# A nanobody interface on a tail fiber assembly protein

The surface covered by this nanobody lies toward the C-terminus of a tail fiber assembly protein from Enterobacteriaceae. It combines a helical face bearing acidic side chains with the loop that ends the chain. The structures and binding effects described here are all inferred by computation, and none has been observed experimentally.

Target sequence: MQKIRKIDNSWKSFNTRTIGSSPASRSTFLHTTWLRLPTLEELMAIAEDRKLSLKAQADSEIAWRQDAVDAGIATDEETAALSEWKKYRVLLMRVDTAKPVWPVNPQDI

Starting nanobody: QLQLVESGGGLVQAGGSMRLSCAASRNIYIGTWGWHRQAPGKQRELVAKIDDGRTDYADSVKGRFTISRDNTKNTVYLQMNSLKVEDTAVYYCAAYRALSRREYWGQGTQVTVSS

Here is the predicted structure of the unmutated complex.
Amino acid sequence: MQKIRKIDNSWKSFNTRTIGSSPASRSTFLHTTWLRLPTLEELMAIAEDRKLSLKAQADSEIAWRQDAVDAGIATDEETAALSEWKKYRVLLMRVDTAKPVWPVNPQDI
Amino acid sequence: QLQLVESGGGLVQAGGSMRLSCAASRNIYIGTWGWHRQAPGKQRELVAKIDDGRTDYADSVKGRFTISRDNTKNTVYLQMNSLKVEDTAVYYCAAYRALSRREYWGQGTQVTVSS
Repeated sequence: MQKIRKIDNSWKSFNTRTIGSSPASRSTFLHTTWLRLPTLEELMAIAEDRKLSLKAQADSEIAWRQDAVDAGIATDEETAALSEWKKYRVLLMRVDTAKPVWPVNPQDI
Repeated sequence: QLQLVESGGGLVQAGGSMRLSCAASRNIYIGTWGWHRQAPGKQRELVAKIDDGRTDYADSVKGRFTISRDNTKNTVYLQMNSLKVEDTAVYYCAAYRALSRREYWGQGTQVTVSS
């Protein structure tokens, strides 16, 4: 009888050989692959971390441009970019981390 | 992806006028636009540039060509007056988007000035 080893948080199926039930070979101690597919919860946590990171970027790009607009010294480029970043941030906050569809980052156009 | 689409080229007699247009495929801000041209056997050259209201022209077209833009349509124009045979070239629209630091080019439109 062969035994499959698990890896904590990344179960590994260790299949070194299929060994019959002969007395000399009851268990194959192959170091199973430690990799497993992530759970939905793990994927959602990854997506949430990405969402927070992208929000932090958007917040930074918005904050100083909003200051420029409020002070009456914003250029046309700064005013237009502010609008683009605000739209991006709204769409970003709406991302469903269970089925993420990421909005296009303004710096990628 | 951003695409630039030129229009308005064609055949015109010397002394005539023609207006080129170039529209961006997305409703995003473009602060710097340019028109370039390439005549057969020659290198591409800058003809006109507009950057936040400031315009600049090649010496060979000053007083005859005018670059302008309409930000509400994301479109740049080149008005070409008093055309000469030497203005015959493929005209290319170019745009620079500072936010992404990317440069975009149209596919070009042929302008042919006959004597």

Residues are numbered sequentially along each chain, without an antibody numbering scheme. Every substitution is in the nanobody, and each mutant is compared with the parent sequence, meaning the best design at that point. The parent changes only when a substitution is said to be carried forward.

## CDR1 and CDR3 at the target's C-terminus

With Ile28His in CDR1, the modelled interface deteriorates. The parent's isoleucine rests against target Ile109, pairing two aliphatic side chains, whereas the mutant has no reliable placement. A rigid imidazole ring may fit this spot poorly.

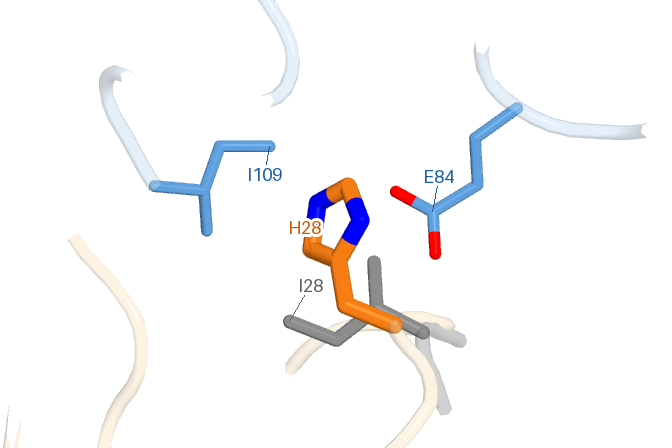
Ile28His near target Glu84 and Ile109, with the old side chain in gray, the new one in orange and target residues in blue. These views use one predicted model apiece and draw its polar contacts as dashes; the text counts only contacts that most of the models share.

Ser100Phe, in CDR3, makes the modelled interface deteriorate sharply. Serine lies against target Gln107 and hydrogen bonds to the backbone of Ile109. Phenylalanine lacks the hydroxyl and needs far more room, either of which could explain why no convincing complex emerges.

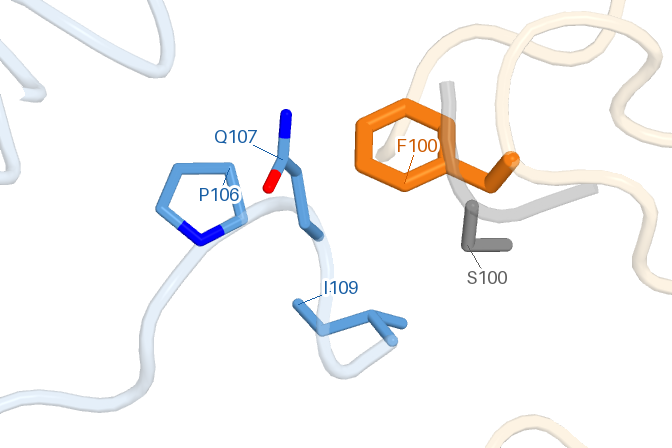
Ser100Phe with target Pro106, Gln107 and Ile109.

The CDR3 substitution Arg97Gln causes a large deterioration of the modelled interface. Arginine links both parts of the target surface, forming a salt bridge with Glu84 and hydrogen bonds to the backbone of Pro106 and Ile109. The mutant's placement is uncertain, but the shorter glutamine probably gives up these contacts while offering little in exchange.

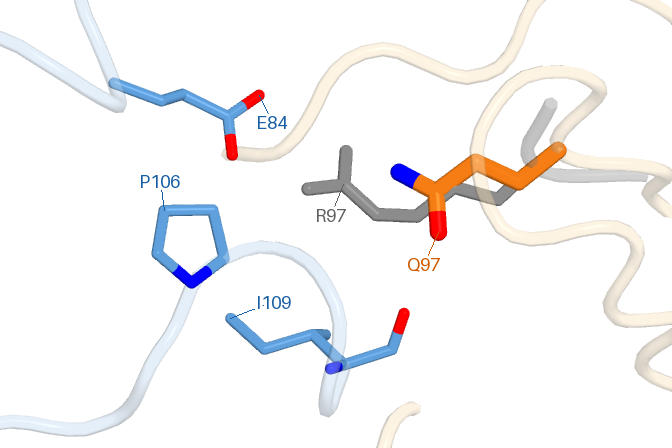
Arg97Gln with target Glu84, Pro106 and Ile109.

When CDR1 carries Arg26Ile, the modelled interface deteriorates markedly. Arginine leans on target Ile109, and the mutant finds no dependable orientation. Although isoleucine seems a natural partner for another isoleucine, the contact may require arginine's reach and flexibility.

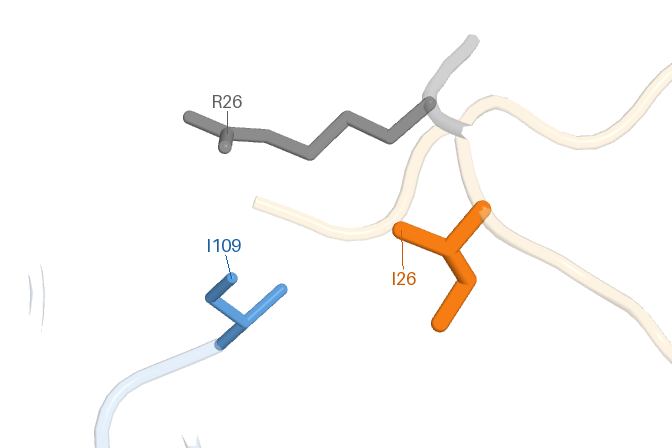
Arg26Ile beside target Ile109.

Under Ser100Met, the modelled interface deteriorates severely. Methionine cannot reproduce serine's hydrogen bond to the target's Ile109 backbone, and the complex is left undefined. Since a flexible chain fares as poorly as an aromatic ring, this CDR3 position appears to favor something small and polar.

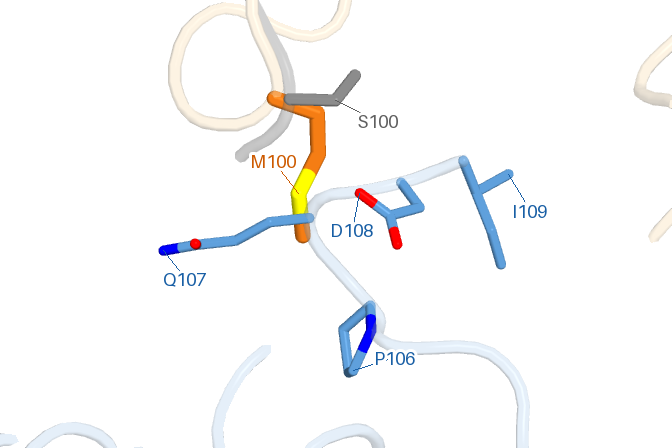
Ser100Met with target Pro106, Gln107, Asp108 and Ile109.

Leu99Tyr, in CDR3, leads to a steep deterioration of the modelled interface. Leucine makes a nonpolar contact with target Pro106, while the tyrosine mutant cannot be positioned with confidence. The longer, hydroxyl-tipped ring may be hard to accommodate between the target's loop and helix.

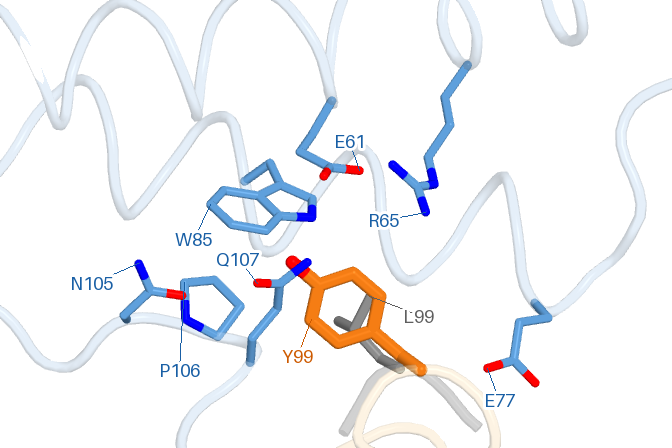
Leu99Tyr among target residues including Arg65, Trp85 and Pro106.

## Between the helix and the terminal loop

With Tyr29Asn in CDR1, the modelled interface deteriorates greatly. Tyrosine spreads over target Asp76, Glu77 and Ala80. Asparagine remains polar but offers much less packing surface, a plausible reason why no credible arrangement is found.

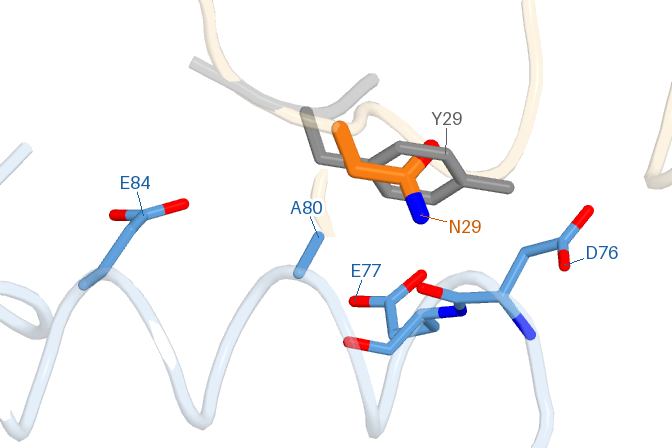
Tyr29Asn with target Asp76, Glu77, Ala80 and Glu84.

Ile28Leu leaves the modelled interface essentially unchanged. Leucine contacts target Ile109 as isoleucine does, suggesting that the location of the branch matters little here. The parent sequence keeps Ile28.

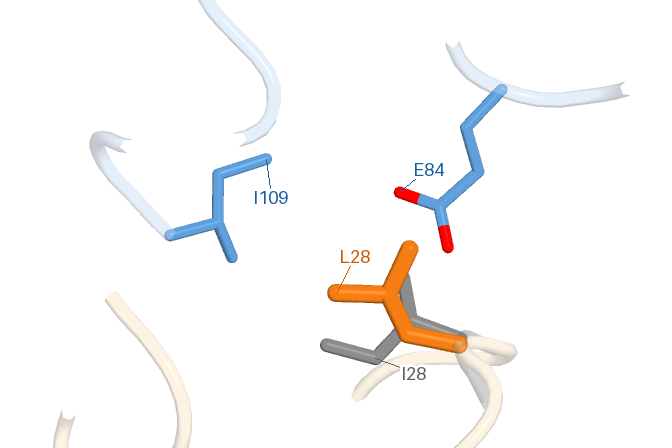
Ile28Leu near target Glu84 and Ile109.

With Arg97Tyr in CDR3, the modelled interface improves, and the substitution is carried forward. Arginine's salt bridge to target Glu84 and its hydrogen bonds to the loop backbone give way to tyrosine packing against Ile109, and the nanobody shifts on the target. Binder Tyr29 leaves target Asp76, Glu77 and Ala80 for Lys87. Binder Asp52, initially close to the like charge of target Asp76, gains a hydrogen bond to Ser83 and a salt bridge with Lys87. The benefit may therefore owe as much to better charge pairing in CDR2 as to the ring itself.

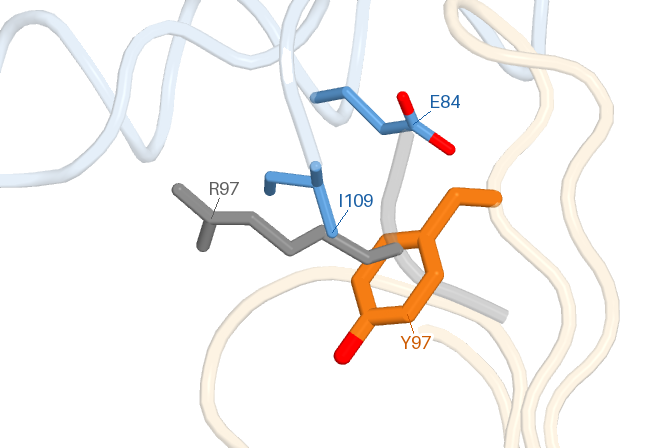
Arg97Tyr with target Glu84 and Ile109.

On this parent, Tyr97Leu makes the modelled interface deteriorate sharply. Tyrosine's contact with target Ile109 has no clear counterpart, because the mutant lacks a trustworthy orientation. Taken with the glutamine mutant, this suggests that the position needs a long side chain with a broad, flat end, and that hydrophobicity alone is insufficient.

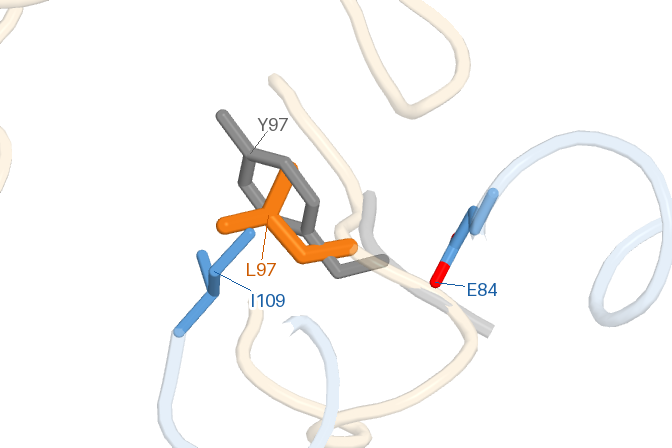
Tyr97Leu with target Glu84 and Ile109.

## Along the CDR3 loop

Ser100Pro brings a large deterioration of the modelled interface. Serine still hydrogen bonds to the target's Ile109 backbone in the shifted complex, whereas the mutant has no secure placement. Proline is compact, but it cannot donate a hydrogen bond and restricts the loop's conformation, so avoiding bulk is apparently not enough.

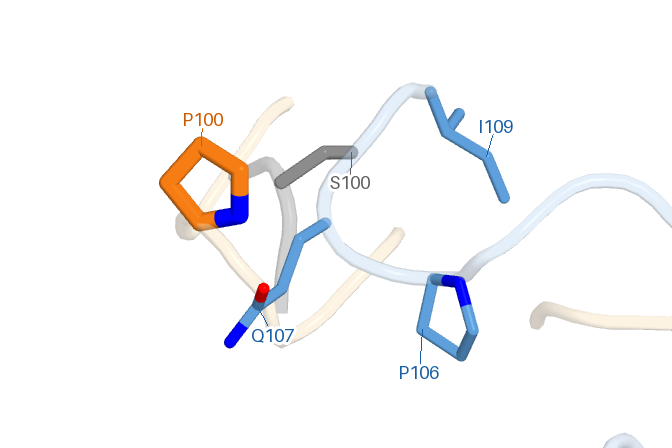
Ser100Pro with target Pro106, Gln107 and Ile109.

In the Tyr96Arg mutant, the modelled interface deteriorates severely. Tyrosine only grazes target Glu84, and arginine yields no reliable complex despite that nearby negative charge. The contacts do not explain so large an effect, though tyrosine may help to shape CDR3.

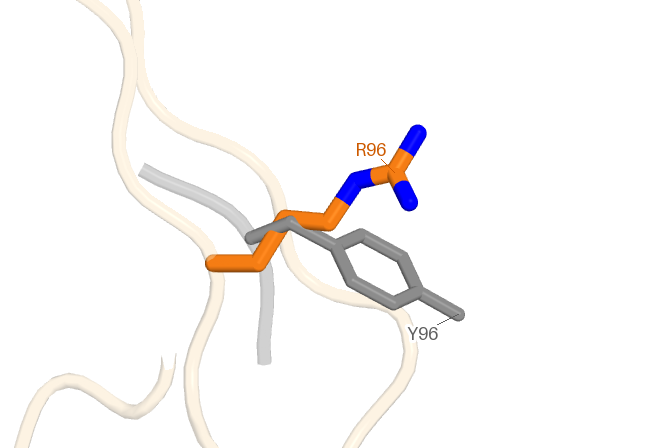
Tyr96Arg, with no target residue close enough to be drawn.

Following Arg101Asn, the modelled interface deteriorates markedly. Arginine has only marginal contact with target Glu77, and the mutant's position is unresolved. Direct contact accounts for little here, but the loss of longer-range attraction to an acidic surface could contribute.

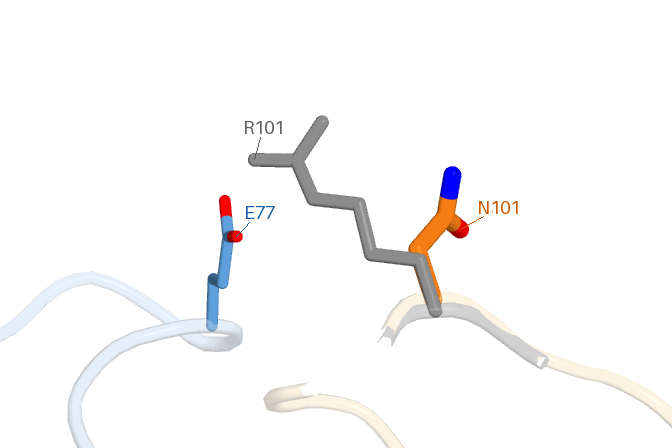
Arg101Asn near target Glu77.

## The helical face and the adjoining loop

With Ile28Thr in CDR1, the modelled interface improves, and threonine is carried forward alongside Tyr97. In the shifted parent, isoleucine no longer has a consistent target contact, while threonine lightly brushes target Leu91 and Ile109. Binder Arg102 meanwhile loses a hydrogen bond to the Ile109 backbone. These changes do not readily explain the gain. A smaller, more polar side chain that retains isoleucine's β-branching may suit a position that now does little packing against the target.

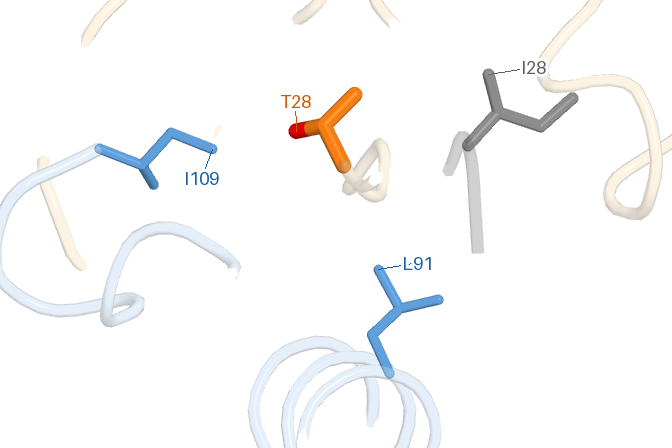
Ile28Thr with target Leu91 and Ile109.

Leu99Val, in CDR3, causes the modelled interface to deteriorate greatly. Leucine nestles against target Ala81, Trp85 and Pro106, and its backbone hydrogen bonds to Glu84. Valine keeps these interactions and adds packing against Glu84 and Gln107. However, the nanobody moves, and its Tyr29 loses both its packing against target Tyr88 and Leu91 and its hydrogen bond to the Val104 backbone. Seating the shorter side chain seems to pull CDR1 out of place, so additional local contacts come at a cost elsewhere.

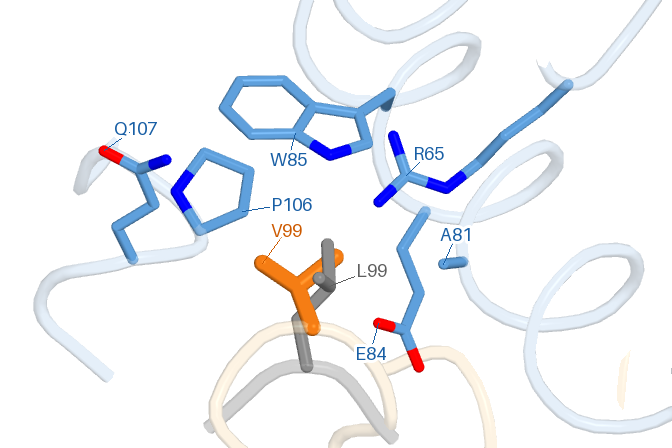
Leu99Val with target Arg65, Ala81, Glu84, Trp85, Pro106 and Gln107.

When CDR2 carries Asp52Ser, the modelled interface deteriorates steeply. Aspartate hydrogen bonds to target Ser83 and pairs with the charge of Lys87, while the mutant cannot be placed reliably. Serine can form hydrogen bonds but is shorter and neutral, which points to the carboxylate as the useful feature.

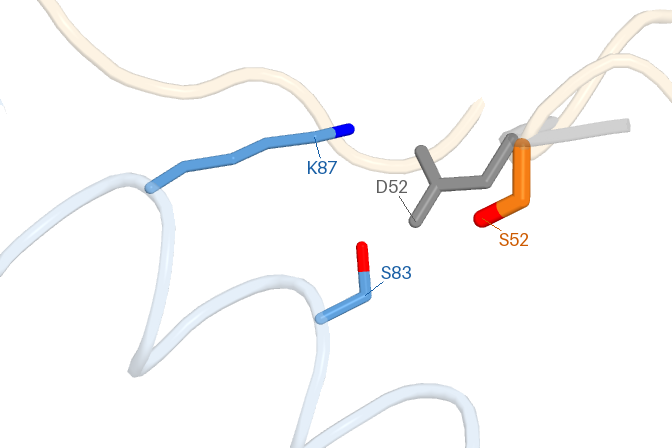
Asp52Ser with target Ser83 and Lys87.

The CDR1 substitution Gly31His produces a large deterioration of the modelled interface. Glycine sits just within reach of target Glu84 and Lys87, whereas histidine lies against Ala80 in a displaced complex. Binder Tyr29 again loses its contacts with target Tyr88, Leu91 and the Val104 backbone. The absence of a side chain probably lets CDR1 approach the helix closely.

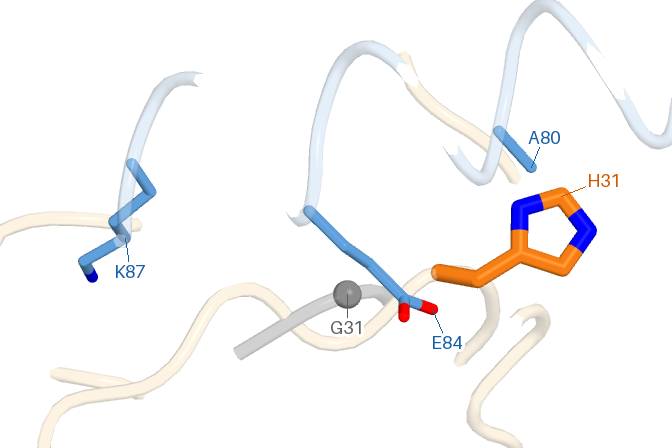
Gly31His with target Ala80, Glu84 and Lys87.

With Tyr29Arg, the modelled interface deteriorates sharply. In the parent, this CDR1 tyrosine is surrounded by target Lys87, Tyr88, Leu91, Pro106 and Ile109, and hydrogen bonds to the Val104 backbone. Arginine gives no convincing complex, plausibly because it brings a positive charge into a largely nonpolar site beside a lysine. Like the earlier asparagine, it also removes the aromatic ring.

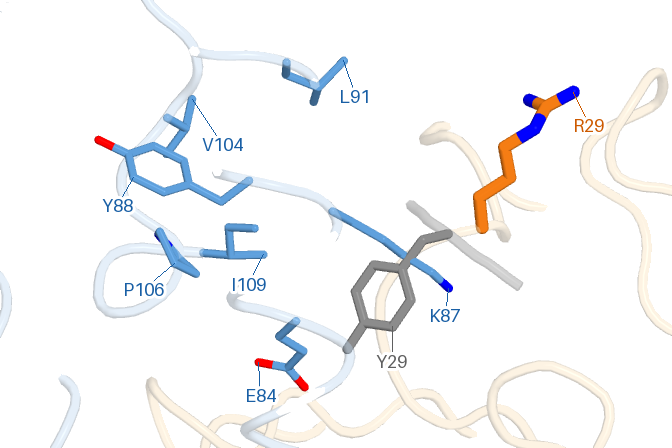
Tyr29Arg among target residues including Lys87, Tyr88, Leu91, Val104, Pro106 and Ile109.

Arg102Ile, in CDR3, makes the modelled interface deteriorate severely. Arginine donates a hydrogen bond to the backbone of target Asp108 and lies along Ile109, while the mutant's orientation is uncertain. Isoleucine could offer nonpolar surface, but it lacks both the reach and the donor group that this position seems to need.

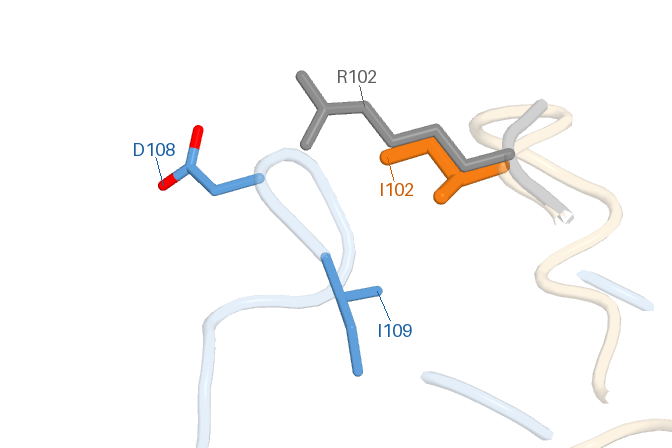
Arg102Ile with target Asp108 and Ile109.

## The interface as a whole

The best design is Ile28Thr/Arg97Tyr. Its modelled interface is greatly improved over that of the starting nanobody, although the predicted complex carries only moderate confidence.

Final sequence: QLQLVESGGGLVQAGGSMRLSCAASRNTYIGTWGWHRQAPGKQRELVAKIDDGRTDYADSVKGRFTISRDNTKNTVYLQMNSLKVEDTAVYYCAAYYALSRREYWGQGTQVTVSS

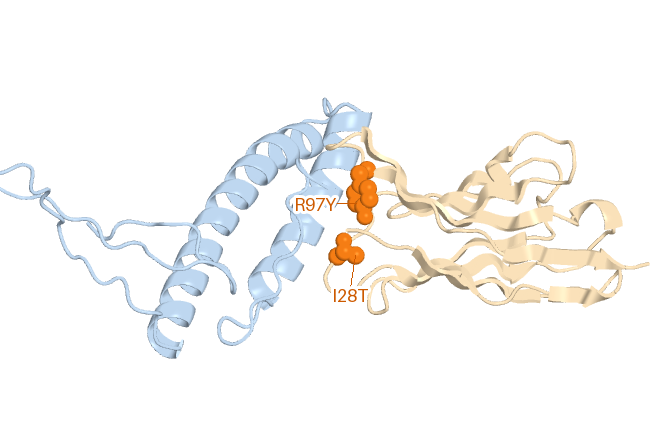
The whole final complex, with the target in pale blue, the binder in pale orange and the side chains of Thr28 and Tyr97 as orange spheres.

The predictions favor a binder that spans the target's helix and terminal loop with two well-fitted side chains. Binder Tyr29 supplies an aromatic ring against target Tyr88, Leu91 and Pro106, together with a hydrogen bond to the Val104 backbone. Binder Leu99 supplies an aliphatic group of suitable length against target Ala81, Trp85 and Pro106. Tyrosine at binder position 97, resting on target Glu84 and Ile109, appears to support this orientation.

Around these contacts, the models prefer a carboxylate at binder position 52 for target Ser83 and Lys87. The backbone of the target's last residues is best served by a small hydrogen bond donor at binder position 100 and a long one at 102. Threonine is preferred at binder position 28 in the presence of Tyr97, and glycine at 31. Binder Arg26, Tyr96 and Arg101 are also worth retaining, although their roles are less clear and each has been compared with only one alternative.

The predictions disfavor bulk at binder positions 31 and 100, proline at 100, histidine at 28, glutamine or leucine at 97, tyrosine or valine at 99, and loss of the ring at 29. They also argue against gaining local contacts at the price of drawing Tyr29 away from its site between the target's helix and loop.